A binder for this target has to settle onto a surface with two characters. Much of the site is a greasy, helix-lined groove built from leucine, phenylalanine, tryptophan, methionine and small alanine and glycine residues, which rewards close-fitting nonpolar side chains. Around it lie charged residues, basic along one stretch and acidic at another, which need partners of opposite charge. The target is a Protein S100 from Acanthomorphata, a member of a family of small calcium-binding proteins. Every statement about binding here was inferred from modelled structures; nothing was measured.

Target sequence: MTELEKCMESLISTFHRYAEAGGDGNTLSKKELKKLLENELPSFLKAQNNPKLVDWMMKDLDLNKDDKLDFEEFLPLIVGLSLACEKCYVRTQKKGKK

The starting design was an 86-residue minibinder made of helices.

Starting design: GFARALRIARELIDIMEDAIEDDEKSFDDILEDALDEIEDIGEGLDEEEDEYRRERMVRFLRVVVYAFLLVMYPIIRAERRAAQSQ

Its third helix carried most of the nonpolar contact. Leu70 and Val71 lay against the target's Phe44, Tyr66 met Leu53, Trp56 and Met57, and Ala67 sat on Gly80 and Leu81. The charged contacts lay to either side: Asp14, Glu17 and Glu21 on helix 1 and Glu79 on helix 3 faced the target's Lys87 and Arg91, while Arg62 paired with its Asp60. Each variant below was compared with the best design up to that point, called the reference, which at first was this starting design.

The first variant carried Leu69→Gly, in helix 3. It was a poorer predicted binder than the reference. Leu69 had only grazed the target's Gln48, and Gly69 did the same, so direct contact does not explain the result. Farther off, Arg10 lost its salt bridge with Glu86 and Phe68 its contact with Lys87. Glycine is flexible and may have loosened the helix.

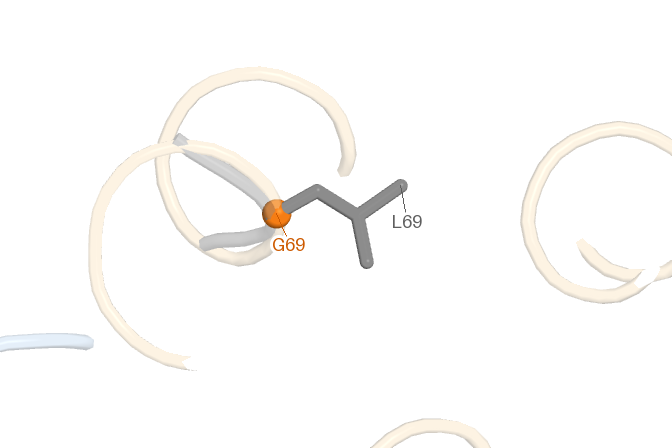
Close-up of Leu69→Gly, with the old side chain in gray and the new residue in orange; no target residue, which would be blue, is close enough to be drawn. Here and below, any dashes link polar atoms that lie close in one sampled model; some don't hold up in repeat predictions, and the text doesn't count them.

Next came Ala67→Gly, also in helix 3. Predicted affinity fell. Ala67 had rested on the target's Gly80 and Leu81; Gly67 made only glancing contact with them and with Leu77 and Ala84. The likely reason is the missing methyl group, which left less nonpolar surface against the groove.

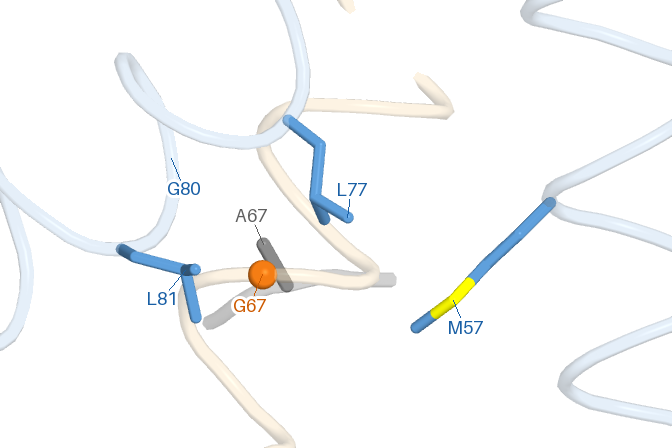
Close-up of Ala67→Gly with the target's Met57, Leu77, Gly80 and Leu81.

Two replacements were then made together, Asp28→Asn in helix 2 and Glu51→Pro in helix 3. Predicted affinity was essentially unchanged, so the reference stayed as it was. Asn28 touched the target's Asn50 as lightly as Asp28 had, and neither residue at position 51 reached the target. Phe27 lost its contact with Asn50 and Leu70 its contact with Met57, at no evident cost.

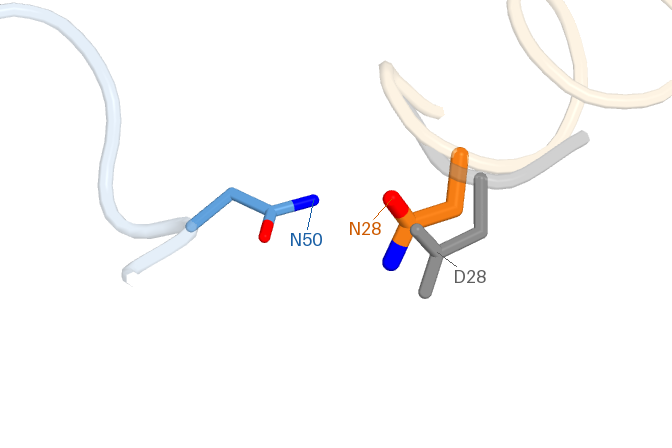
Close-up of Asp28→Asn with the target's Asn50.

In the variant Phe68→Ala, the edit lay in helix 3. It was a better predicted binder and became the new reference. Phe68 had covered the target's Ala84 and Lys87, whereas Ala68 only brushed Ala84. In exchange, Ile13 and Met72 both reached Lys87, and Val71 reached Cys85. The smaller side chain probably made room for these neighbors.

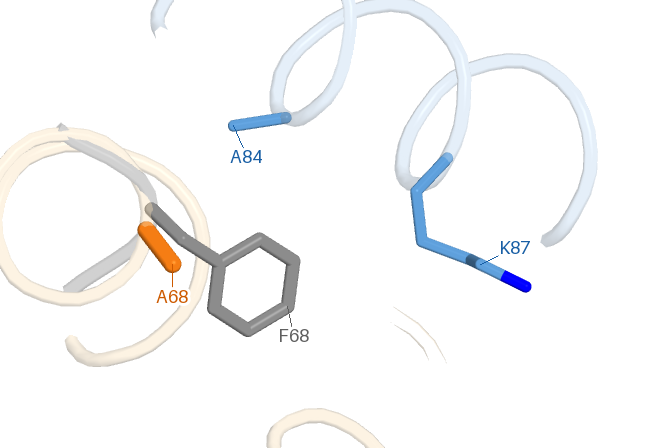
Close-up of Phe68→Ala with the target's Ala84 and Lys87.

With Ala68 in place, position 67 was revisited as Ala67→Leu. This replacement was expected to hurt binding badly. Leu67 touched more of the target than Ala67, adding Met57 and Leu77 to Gly80 and Leu81. Yet Tyr66 lost its hydrogen bond to Asp60, Phe27 its contact with Gln48, and Val63 its contact with Leu77. Leucine was probably too large for the space, disturbing the fit around it.

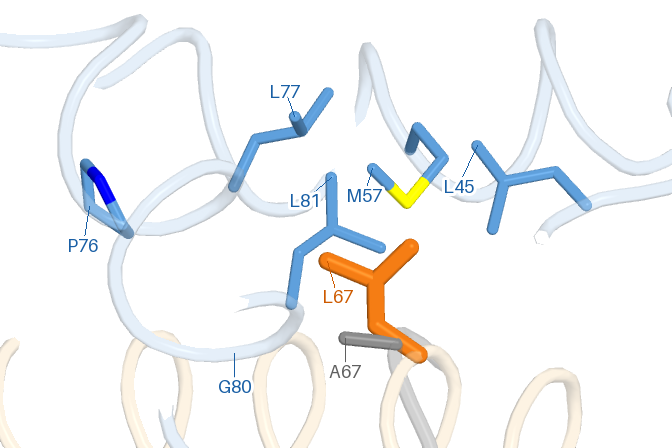
Close-up of Ala67→Leu with the target's Met57, Leu77, Gly80 and Leu81 among the residues drawn.

The following variant paired Arg56→Met with Tyr66→Lys, both in helix 3. Its predicted affinity fell sharply. Met56 still lay against the target's Leu63, as Arg56 had. Lys66 gained a salt bridge with Asp60 and a hydrogen bond to the backbone of Trp56, but of Tyr66's nonpolar contacts with Leu53, Trp56 and Met57 it kept only the last. Loss of the aromatic ring may account for the drop, though the two replacements were not separated.

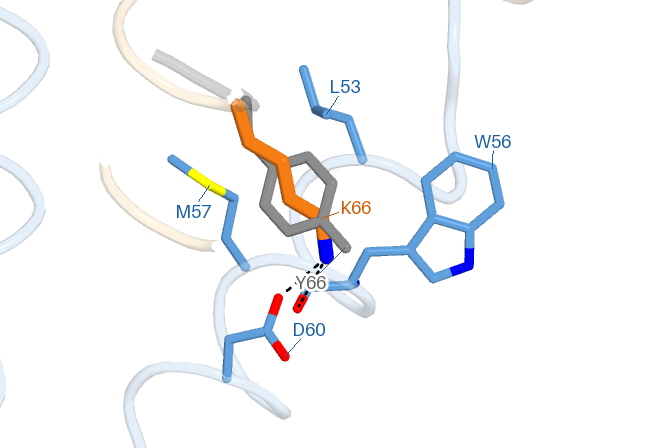
Close-up of Tyr66→Lys with the target's Leu53, Trp56, Met57 and Asp60.

Glu17→Gln in helix 1 and Val71→Asp in helix 3 were tried together. The pair made a much poorer predicted binder. Gln17 still touched the target's Lys87 but gave up the salt bridges with Lys87 and Arg91. Asp71 stayed against Phe44 and Ala84 and lost Cys85. One change removed a useful charge and the other put a charge among nonpolar residues; either or both could be responsible.

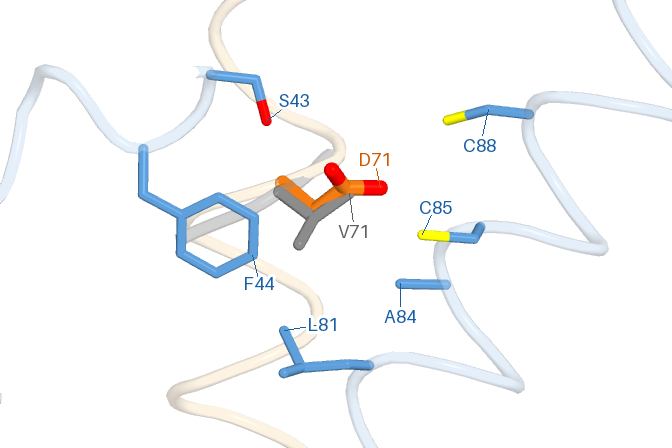
Close-up of Val71→Asp with the target's Phe44, Leu81, Ala84 and Cys85 among the residues drawn.

Arg62→Met, in helix 3, was tested alone. It was expected to hurt. Arg62 had both touched the target's Asp60 and formed a salt bridge with it; Met62 kept the touch without the salt bridge. Tyr66 also came to rest on Asp60, which did not make up the difference. Methionine has no charge to offer an aspartate, and that is the probable cause.

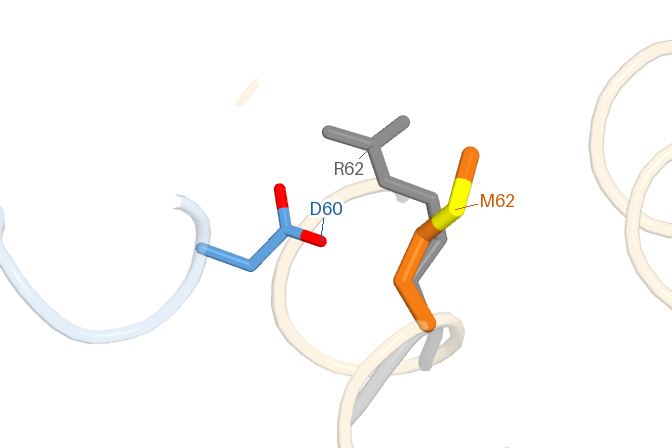
Close-up of Arg62→Met with the target's Asp60.

Another double variant combined Glu21→Lys in helix 1 with Phe60→His in helix 3. It was the poorer predicted binder of the two designs compared. Glu21 had formed a salt bridge with the target's Arg91, and Lys21 set a like charge near it instead. His60 moved from Val79 to Pro76. Repulsion at Arg91 is a plausible reason, but the histidine may have contributed.

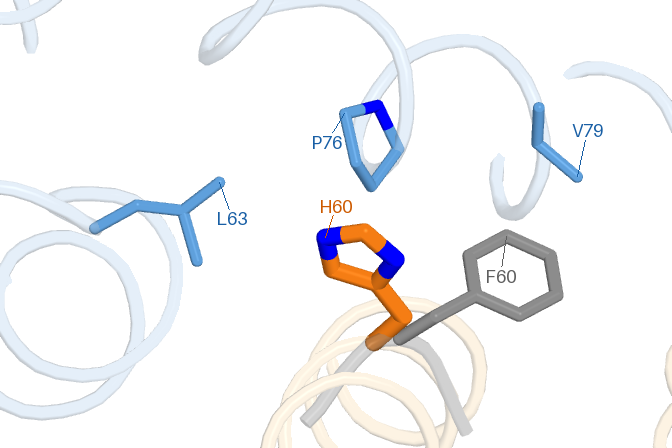
Close-up of Phe60→His with the target's Leu63, Pro76 and Val79.

Phe60→Met and Leu70→Ile, both in helix 3, were then joined in one variant. Predicted affinity fell again relative to the reference. Ile70 touched the same target residues as Leu70: Phe44, Leu45, Leu53 and Met57. Met60 lay against Pro76 where Phe60 had met Val79. Loss of the aromatic ring at position 60 may have mattered, but the contacts do not settle which replacement did the harm.

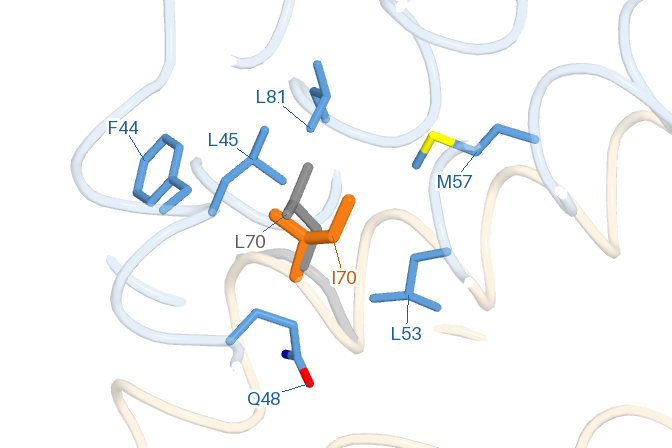
Close-up of Leu70→Ile with the target's Phe44, Leu45, Leu53 and Met57 among the residues drawn.

Position 67 was also given a threonine, Ala67→Thr. Predicted affinity neither rose nor fell noticeably, and the reference was kept. Thr67 held Gly80 and Leu81 and added Met57 and Leu77, while Tyr66 gained contact with Asp60. Threonine is only slightly larger than alanine, which may be why it was accommodated.

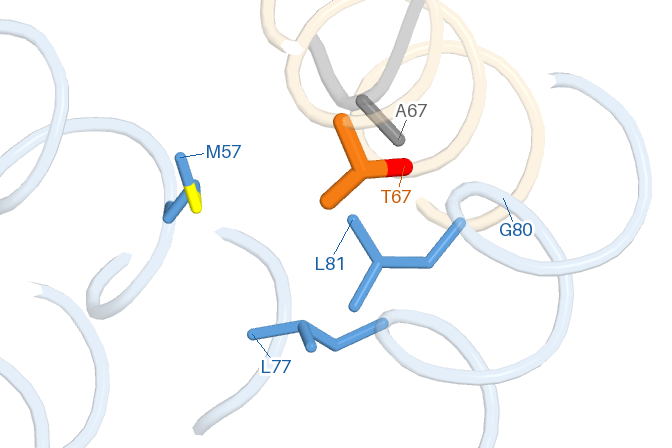
Close-up of Ala67→Thr with the target's Met57, Leu77, Gly80 and Leu81.

Near the end of helix 3, the replacement was Ile76→Tyr. The variant was predicted to bind about as well as the reference, which was retained. Tyr76 kept Ile76's contact with the target's Arg91 and added Cys88. Meanwhile Val71 lost Cys85 and Met72 lost Lys87, so gains and losses may have roughly cancelled.

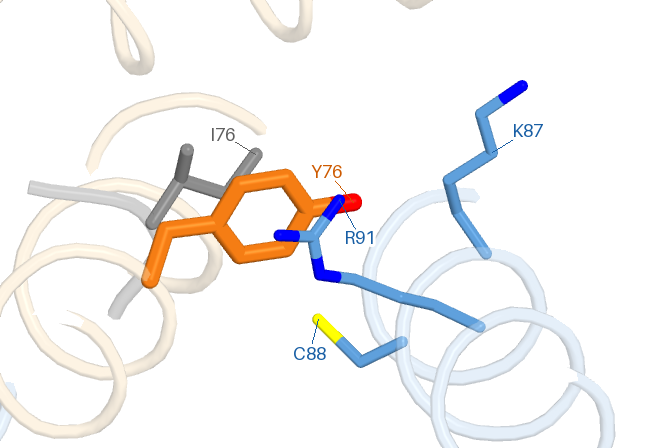
Close-up of Ile76→Tyr with the target's Lys87, Cys88 and Arg91.

Glu17→Leu in helix 1 was combined with Tyr66→Phe in helix 3. A large fall in predicted affinity followed. Leu17 stayed on the target's Lys87 but could form no salt bridge with it or with Arg91. Phe66 kept Leu53 and Met57, losing Trp56 and the hydrogen bond to Asp60. New nonpolar contacts by Val64, Ala67 and Val71 did not compensate. Lost polar and charged pairing is the likely reason, with the shares of the two positions unknown.

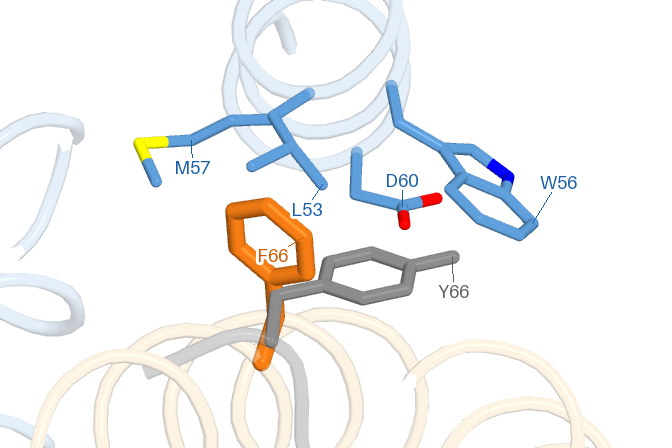
Close-up of Tyr66→Phe with the target's Leu53, Trp56, Met57 and Asp60.

Phe2→Met in helix 1 was paired with Asp28→Asn in helix 2. This was a better predicted binder, and both replacements were carried into the new reference. Neither Phe2 nor Met2 touched the target. Asn28, however, formed hydrogen bonds to the target's Asn49 and Asn50, where Asp28 had barely met Asn50. Those bonds may explain the gain, but Asp28→Asn had brought none when paired with Glu51→Pro, and the part played by Met2 is unknown.

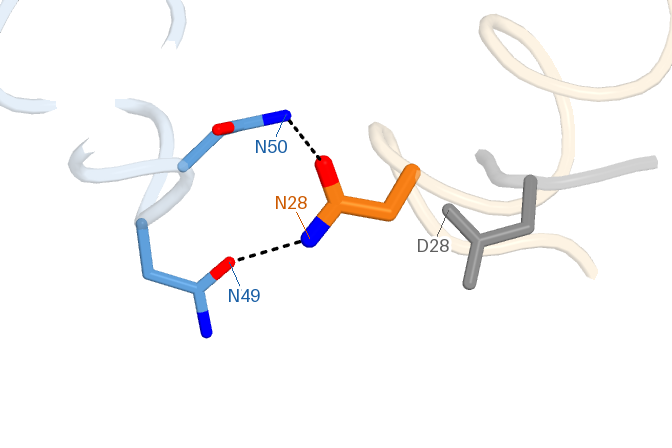
Close-up of Asp28→Asn with the target's Asn49 and Asn50.

Ala67→Gln took up position 67 once more, now beside Asn28. It was expected to hurt binding severely. Gln67 touched Met57, Leu77 and Gly80 but lost Leu81, and Leu70, Pro74 and Ile75 all came away from the target's Phe44. A long, polar side chain was probably a poor match for this tight, nonpolar spot.

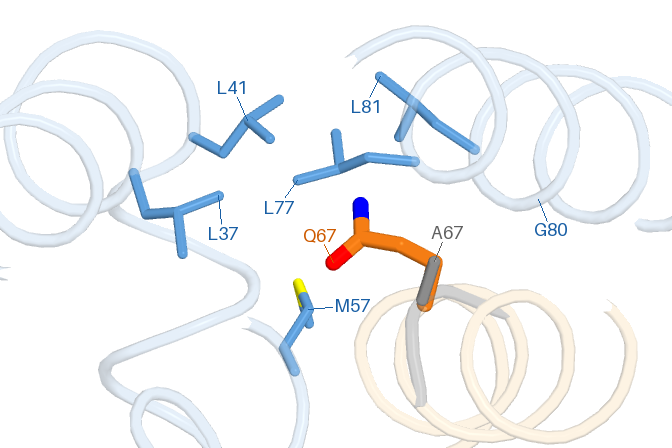
Close-up of Ala67→Gln with the target's Met57, Leu77, Gly80 and Leu81 among the residues drawn.

At the neighboring position, the edit was Ala68→Leu. The variant was a poorer predicted binder than the reference. Leu68 made fuller contact than Ala68, lying against the target's Leu83 and Ala84. But Ile13 lost Leu83 and Met72 lost Lys87, so the larger side chain seems to have crowded out its neighbors.

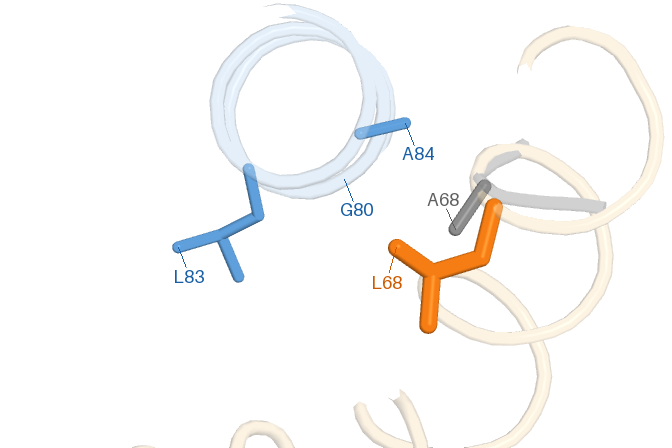
Close-up of Ala68→Leu with the target's Gly80, Leu83 and Ala84.

Helix 1 was altered by Ile13→Leu. Predicted affinity held level, and the reference did not change. Leu13 met the same two target residues as Ile13, Leu83 and Lys87. The two side chains are equal in size and equally nonpolar, which fits the result.

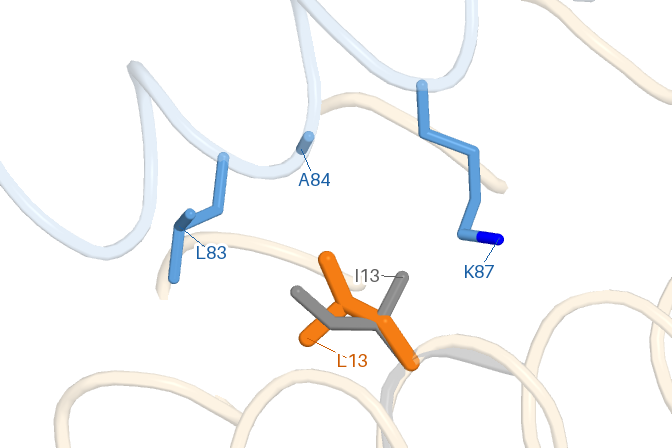
Close-up of Ile13→Leu with the target's Leu83, Ala84 and Lys87.

Phe27→Met in helix 2 and Pro74→Lys in helix 3 were introduced together. Predicted affinity fell. Met27 only skimmed the target's Gln48 and Asn49, where Phe27 had lain against Gln48 and Leu53. Lys74 kept Ala47 but lost Phe44. Asn28 also lost its hydrogen bond to Asn50. Reduced nonpolar contact probably contributed, though neither replacement can be singled out.

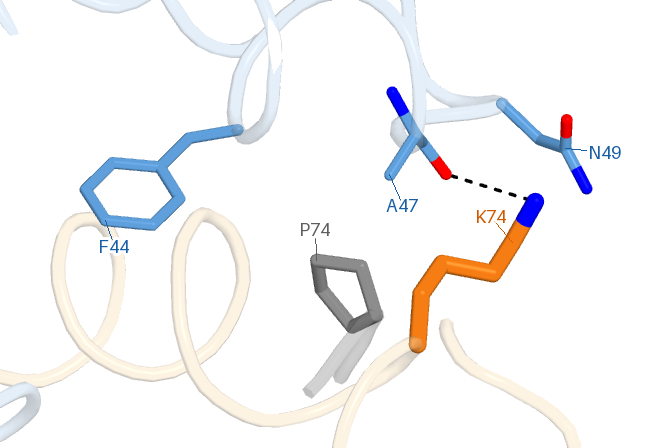
Close-up of Pro74→Lys with the target's Phe44, Ala47 and Asn49.

Asp33→Arg, in helix 2, changed a residue away from the interface. Predicted affinity was much the same as the reference's. Neither Asp33 nor Arg33 made steady contact with the target. Arg59 shifted, forming a hydrogen bond to the backbone of Asp60, touching Leu63 and no longer crowding Lys65, yet this brought no clear benefit.

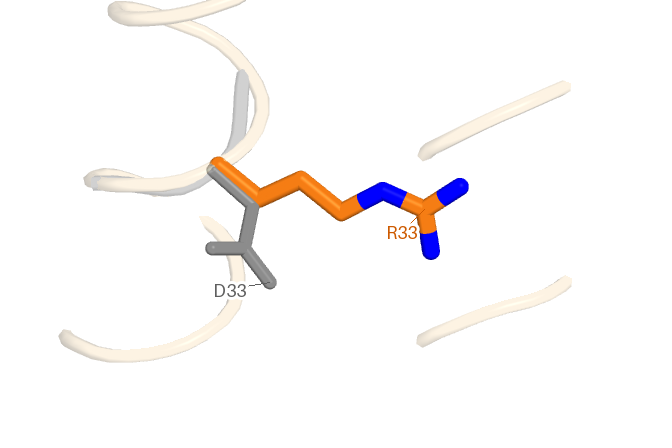
Close-up of Asp33→Arg, with no target residue close enough to be drawn.

The best design overall was therefore the reference carrying Phe68→Ala, Phe2→Met and Asp28→Asn. It was a far better predicted binder than the starting design.

Final design: GMARALRIARELIDIMEDAIEDDEKSFNDILEDALDEIEDIGEGLDEEEDEYRRERMVRFLRVVVYAALLVMYPIIRAERRAAQSQ

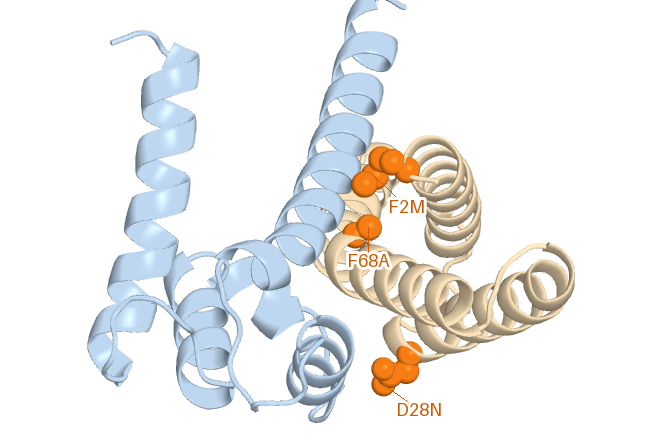
The whole final complex, with the target in pale blue, the binder in pale orange, and the side chains that differ from the starting design as orange spheres.

Taken together, the predictions favored a binder whose third helix fits the groove closely. Position 67, against Gly80 and Leu81, favored alanine or threonine; glycine was poorer, and leucine and glutamine much poorer. Position 68, near Ala84, favored alanine over both phenylalanine and leucine. More contact from one side chain was thus no guarantee of a better predicted binder when its neighbors lost theirs.

Position 66 appeared to want tyrosine, which combines an aromatic ring for Leu53, Trp56 and Met57 with a hydrogen bond to Asp60. Lysine and phenylalanine both accompanied large falls, though always with a second replacement. Nonpolar residues also seemed preferable at 27, 60, 70, 71 and 74, again on evidence from paired changes. An aspartate at 71 looks especially worth avoiding.

Around the groove, charge should be matched. Arginine at 62 suited Asp60, and its replacement by methionine alone was unfavorable. Acidic residues at 17 and 21 suited Lys87 and Arg91; losing or reversing those charges coincided with poorer predictions, but never in isolation. Asparagine at 28 could reach Asn49 and Asn50, a promising feature whose separate value remains uncertain.

Some positions were forgiving: isoleucine or leucine served at 13, isoleucine or tyrosine at 76, and aspartate or arginine at 33. Glycine at 69 was best avoided, even though that residue scarcely met the target.